# Mutating a nanobody against an annelid IRF protein

The target is an IRF tryptophan pentad repeat domain-containing protein from Annelida.

Target sequence, possibly a single domain: MLLRPWLELHLETGDVPGLEWVDRSRSMFRILWKHRSKGNWTSLHGAVFVEWAKNTGRYSDNMDSRPNYAHLKTRLRCAINKAPDIEEVESLTNMRAYEPFKVYKFLPKPG

Starting nanobody, numbered sequentially along the chain: QVQLAESGGGLVQPGGSLRLSCSASGGSDDFAAMGWYRQAPGKQRELVASIFEYPRPRTNYADSVKGRFTISRDNVEKRVYLEMNNLKPEDTAVYYCNAVSSAGEYWGQGTQVTVSS

Backbone model:
């Protein structure tokens, strides 16, 4: 599934921890972006990055190794940065919060 | 066009308190977030506090003001407030109101806060 349809699906269903709408018009969303070195980090903080990797066929549940969450975060960040219809809302992003997060918006599709 | 207007700035002694207010007028926007930024002379504008209302109220603070400042929002009147307690000289800055919707980002003209004995 392509990135924007994938995001819209999971934002609508609410089935991925750390991925939520932030406005009633459903145009802006946030992604939890917690560093795993934080004392209260759990695997739920990595869920969005794992689920994106599964969607692209670049992840399998391997019982003998743990996910490289830094790599998975970079993959999603790069995918978003290349998307022409998704833009970060830097004024609302707070990577210094207790629960760090990034905010993005969907741009109107070309008519 | 959305316009933001700040009020409540002024001169205060260290340890004192101020309450900033910001009102939004114009437009029909449902703001995803409102907040406060500040800029001291020779420094970059920095986030002080922000508040999201959807789907539930969530607040964010800069580390330097946490425990001293409180942001709140009145969605009916489209106002945001910043209660500033235990003010320090390093809190001296121009404070800007900010609001963000799907249509854009909006900024007030700023209100001066000066903390000096």
């Amino acid at each position: 599934m392509l990135l924007r349809p994938w995001l819209e699906l999971h934002l609508e269903t609410g089935d991925v921890p750390g991925l939520e709408w932030v406005d009633r018009s459903r145009s802006m969303f946030r992604i939890l972006w917690k560093h795993r070195s934080k004392g209260n980090w759990t695997s739920l903080h990595g869920a969005v990055f794992v689920e994106w990797a599964k969607n692209t066929g670049r992840y399998s549940d391997n019982m003998d190794s743990r996910p490289n969450y830094a790599h998975l975060k970079t993959r999603l960040r790069c995918a978003i940065n290349k998307a022409p219809d998704i833009e970060e809302v830097e004024s609302l992003t707070n990577m210094r919060a207790y629960e760090p997060f990034k905010v993005y918006k969907f741009l109107p599709k070309p008519g | 066009q959305v316009q933001l207007a700040e009020s409540g700035g002024g001169l205060v002694q260290p340890g004192g308190s101020l309450r900033l207010s910001c009102s939004a007028s114009g437009g029909s926007d449902d703001f995803a977030a409102m907040g406060w930024y500040r800029q001291a002379p020779g420094k970059q504008r920095e986030l002080v506090a922000s508040i999201f209302e959807y789907p539930r109220p969530r607040t964010n603070y800069a580390d330097s003001v946490k425990g001293r400042f409180t942001i709140s929002r009145d969605n009916v009147e489209k106002r945001v407030y910043l209660e500033m307690n235990n003010l320090k000289p390093e809190d001296t800055a121009v404070y800007y109101c900010n609001a963000v919707s799907s249509a854009g980002e909006y900024w007030g003209q700023g209100t001066q806060v000066t903390v000096s004995s």

All structures and binding effects described here come from a structure prediction model, not from experiments at the bench.

1. The first mutation is A33->N in the nanobody's CDR1, where alanine rests against the target's L92. The mutant ranks lower than its parent, the starting design, and is dropped. The model cannot place it on the target with confidence, so there are no reliable contacts to explain the result.

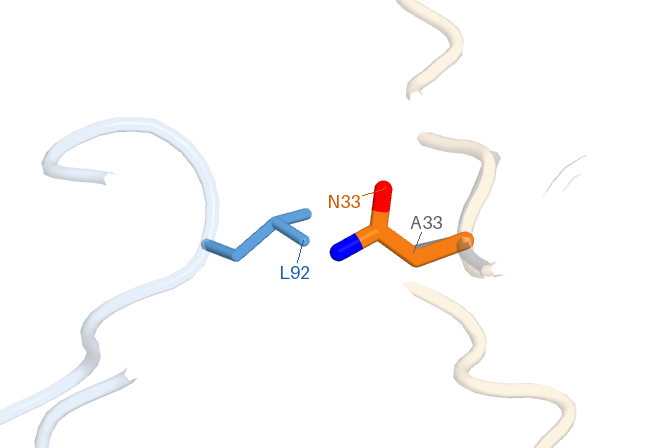
A33->N laid onto the parent's pose beside target L92, with the old side chain gray, the new one orange and target residues blue. Dashes in these pictures mark polar contacts in a single prediction; only those that persist from model to model count as bonds in the text.

2. Y54->F removes the hydroxyl from a CDR2 tyrosine that lies along target W21, V22, D23 and R24. Predicted binding is essentially unchanged, and the parent stays. Phenylalanine covers the same stretch, which suggests that the hydroxyl adds little.

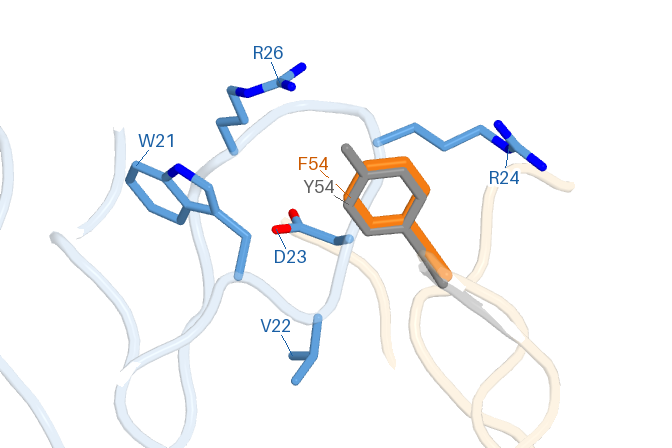
Y54->F with target W21, V22, D23, R24 and R26.

3. F52->Y adds a hydroxyl to the CDR2 ring that meets target V22, L92, F101 and V103. Computed binding goes down sharply. No dependable pose emerges, but a plausible reason is that this hydrophobic patch offers a buried hydroxyl no hydrogen-bond partner.

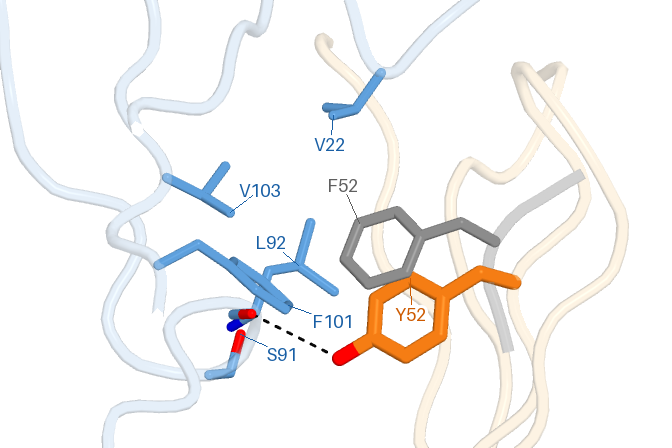
F52->Y with target V22, S91, L92, F101 and V103.

4. R58->D reverses a charge in CDR2, where arginine forms a salt bridge with target E20 but also presses against the positively charged target R30. Predicted binding is improved, and this mutant becomes the parent. D58 pairs with R30, probably turning repulsion into attraction. Elsewhere, binder D30 gains hydrogen bonds to the backbone of target R24 and S25, and binder S102 meets target M28. Binder A32 and Y37 stop packing against target D23 and S91, respectively.

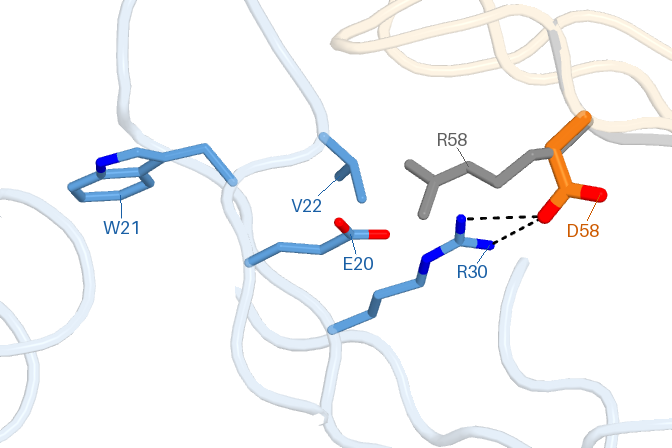
R58->D with target E20, W21, V22 and R30.

5. A33->N is made on the parent carrying D58, again replacing an alanine that touches target L92. The predicted effect is positive, so the parent is now A33->N/R58->D. Asparagine keeps the L92 contact, while binder F52 loses touch with target V103. These contacts do not explain the gain, but the reversal shows that a mutation's effect can depend on the rest of the binder.

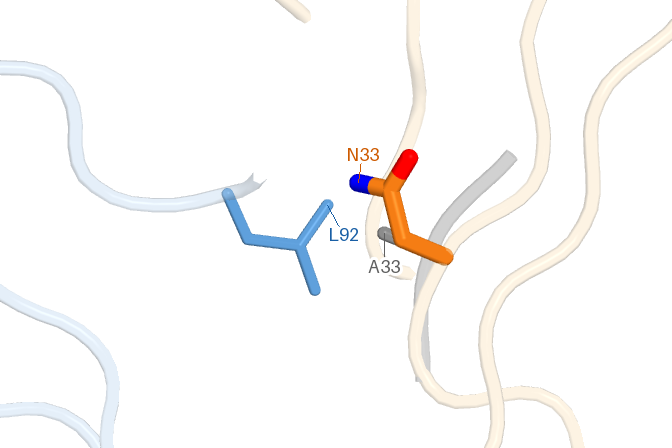
A33->N beside target L92.

6. D58->P puts proline in place of the aspartate paired with target R30. The mutant ranks far lower. Proline finds no lasting partner, and binder R56 also loses a salt bridge with target E20. New contacts, including a hydrogen bond from binder E53 to the backbone of target R24, do not compensate. Both the missing charge and proline's constrained backbone may contribute.

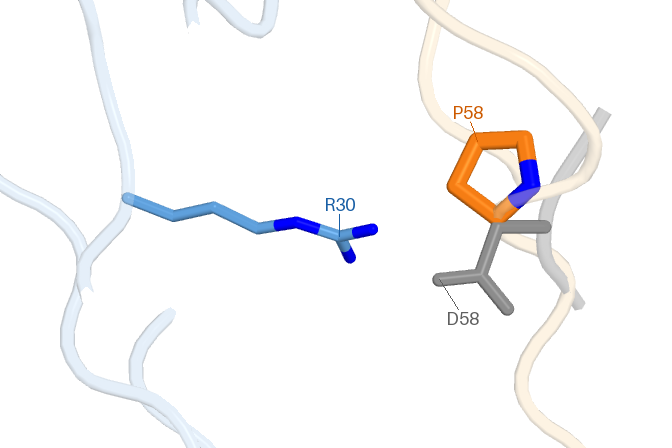
D58->P beside target R30.

7. F52->L swaps the ring touching target V22, L92 and F101 for a smaller, branched side chain. Predicted binding is greatly reduced. Leucine reaches only F101, and binder D30 loses a hydrogen bond to target S25. Being hydrophobic is apparently not enough here: the side chain must also span the patch.

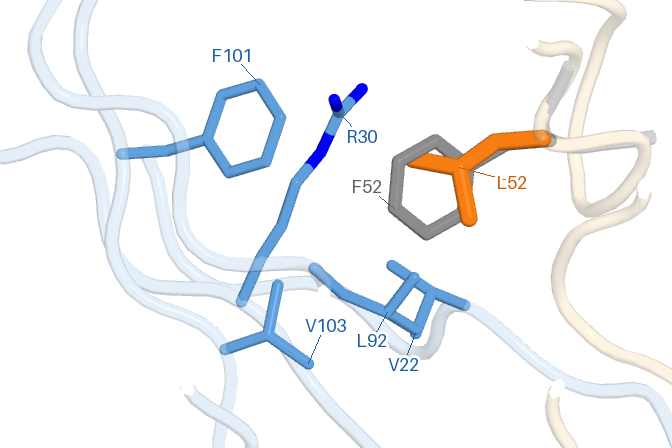
F52->L with target V22, R30, L92, F101 and V103.

8. Y54->F is made on the current parent, whose tyrosine still runs along target W21 through R24. The two designs rank about level, and tyrosine is retained. Phenylalanine preserves the same contacts, again pointing to the ring as the useful part.

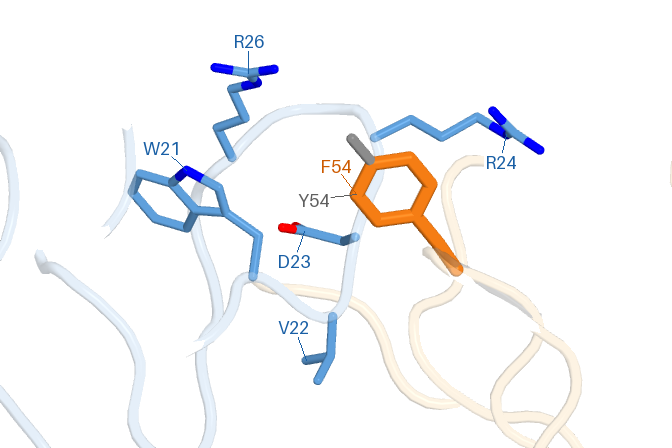
Y54->F alongside target W21, V22, D23, R24 and R26.

9. F52->W enlarges the aromatic group that sits against target V22, L92 and F101. Computed binding goes down. Tryptophan touches the same residues, but nearby salt bridges change: binder E53 gains one with target R24, while binder R56 loses its link to target E20. The larger ring may nudge CDR2 into a less favorable fit.

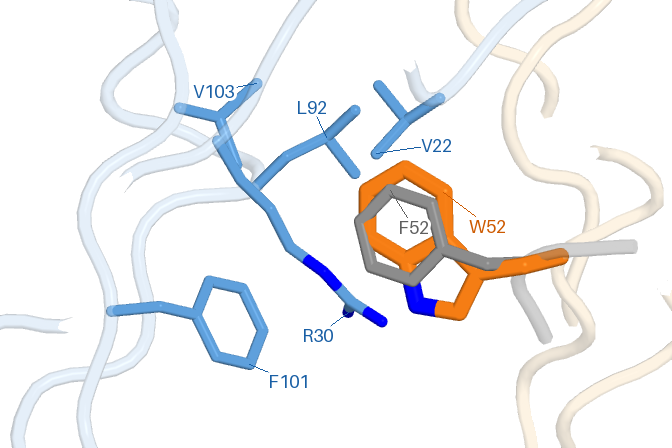
F52->W with target V22, R30, L92, F101 and V103.

10. In CDR3, E105->D shortens an acidic side chain that hydrogen-bonds to target S91. The predicted effect is about neutral, so the parent keeps glutamate. Aspartate makes the same bond, suggesting that either length can bring a carboxylate within reach of the serine.

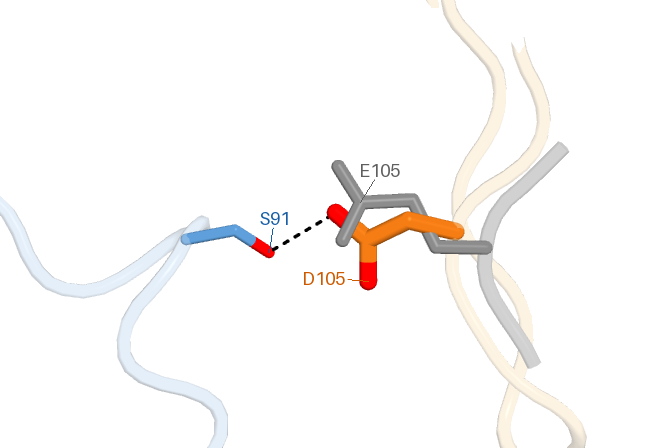
E105->D beside target S91.

11. Y54->G removes the whole side chain that lies along target W21 through R24. This mutant ranks lower. Glycine only grazes W21, V22 and D23, and binder P55 loses contact with target E20, although binder E53 now engages target R24. The lost ring surface is a likely cause, perhaps together with a floppier loop.

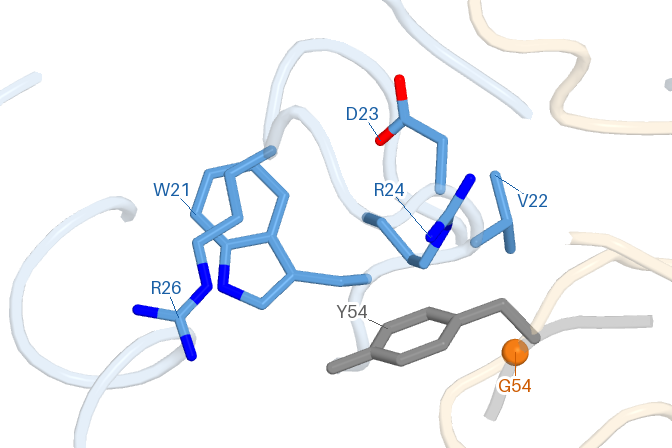
Y54->G with target W21, V22, D23, R24 and R26.

12. P55->Y replaces the CDR2 proline that leans on target E20. The predicted effect is strongly negative. Tyrosine touches both E20 and R30 on the target, and a few contacts appear elsewhere, but binder D30 loses its hydrogen bonds to the backbone of target R24 and S25. Added bulk, or the loss of proline's rigidity, may shift how the nanobody sits.

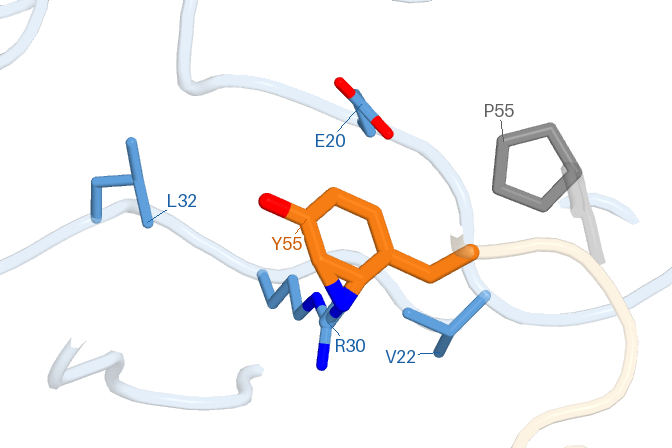
P55->Y, with the parent laid onto the mutant's pose, near target E20, V22, R30 and L32.

13. F52->A leaves a methyl group where the ring meets target V22, L92 and F101. Computed binding goes down steeply. Alanine holds no consistent contact, binder A32 parts from target M28, and the salt bridge between binder D58 and target R30 disappears. The phenylalanine seems to act as an anchor that also keeps other contacts in place.

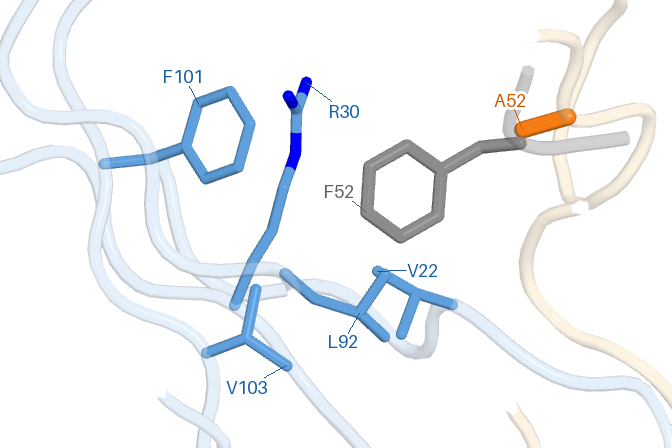
F52->A with target V22, R30, L92, F101 and V103.

14. E105->F exchanges the glutamate bonded to target S91 for a nonpolar ring. Predicted binding is reduced. Phenylalanine lies against target V89 and S91, but its side chain cannot form the hydrogen bond. This target loop appears to prefer a polar partner to extra hydrophobic surface.

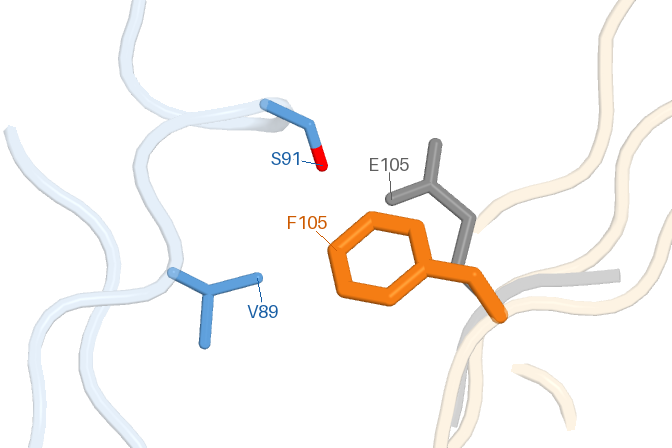
E105->F with target V89 and S91.

15. V100->I adds one carbon to a CDR3 side chain in contact with target L92. Computed binding holds roughly steady, and valine stays. Isoleucine touches the same leucine, so there seems to be room for the extra carbon but little to gain from it.

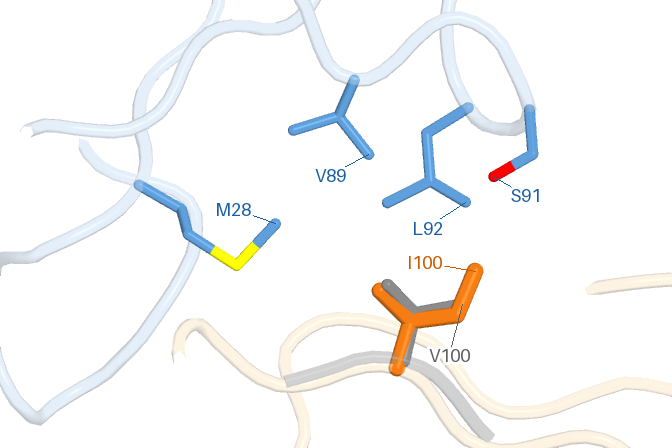
V100->I with target M28, V89, S91 and L92.

16. S101->W puts a large aromatic group on CDR3, where serine only brushes target M28. The mutant ranks lower than the parent. Tryptophan's contact with M28 is similarly faint, so the interface offers no clear explanation. The loop itself may accommodate the bulk poorly.

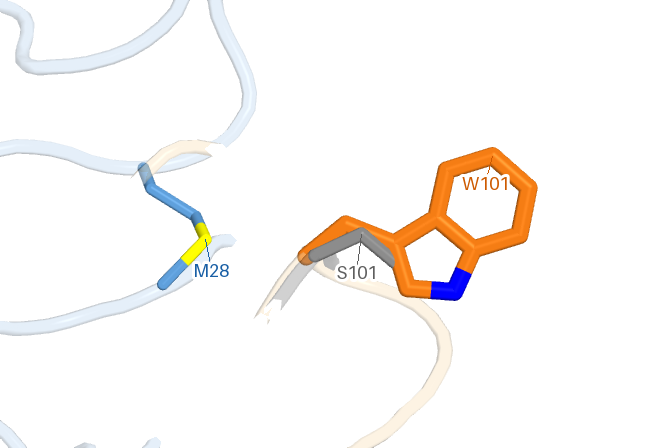
S101->W beside target M28.

17. A32->I enlarges a CDR1 residue that sits against target V22 and M28. The predicted effect is large and negative. Isoleucine keeps both contacts and adds target D23, but binder D30 loses its hydrogen bonds to the backbone of target R24 and S25. The branched side chain probably pushes that part of CDR1 away from the target loop.

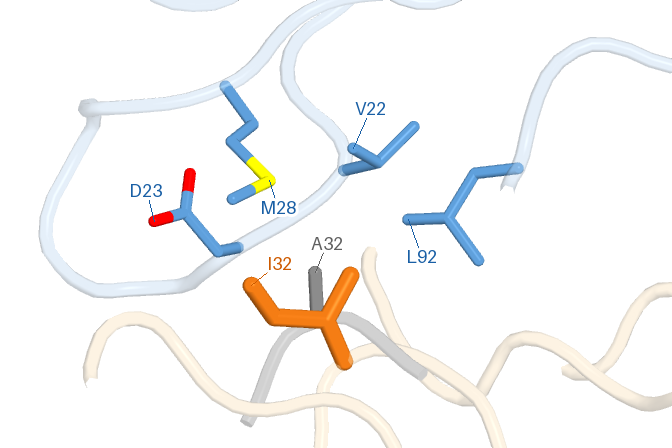
A32->I with target V22, D23, M28 and L92.

The best design overall is A33->N/R58->D, which ranks far higher than the starting nanobody and has a confidently predicted interface.

Final sequence: QVQLAESGGGLVQPGGSLRLSCSASGGSDDFANMGWYRQAPGKQRELVASIFEYPRPDTNYADSVKGRFTISRDNVEKRVYLEMNNLKPEDTAVYYCNAVSSAGEYWGQGTQVTVSS

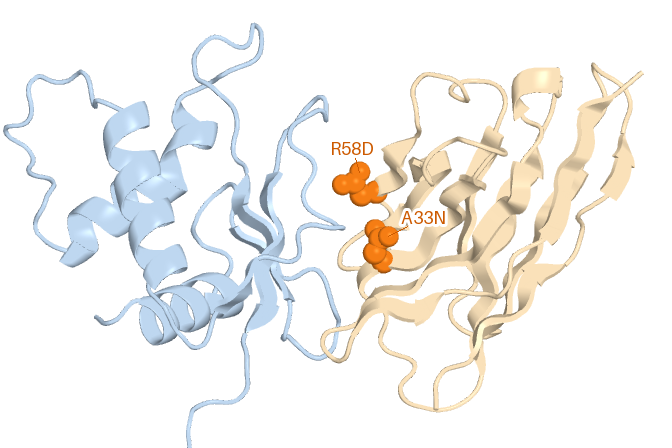
The final complex, with the target pale blue, the binder pale orange and the side chains changed by A33->N/R58->D as orange spheres.

For this target, the predictions favor an interface built around CDR2. Binder position 52 does best with phenylalanine spanning target V22, L92 and F101, as the smaller, larger and more polar replacements tried all rank lower. Position 54 wants a ring along target W21 through R24, with tyrosine and phenylalanine serving about equally. Aspartate at 58 complements target R30, while binder R56 pairs with target E20.

Around that core, the models favor a small residue at binder position 32 and proline at 55, which both appear to let binder D30 reach the backbone of target R24 and S25. Valine or isoleucine at 100 suits target L92, and either acidic residue at 105 can hydrogen-bond to target S91. Asparagine at 33 is favored alongside D58, but not alongside R58. The predictions argue against arginine or proline at 58 and against bulky replacements at 32, 55, 101 and 105, even when the larger side chain touches more of the target.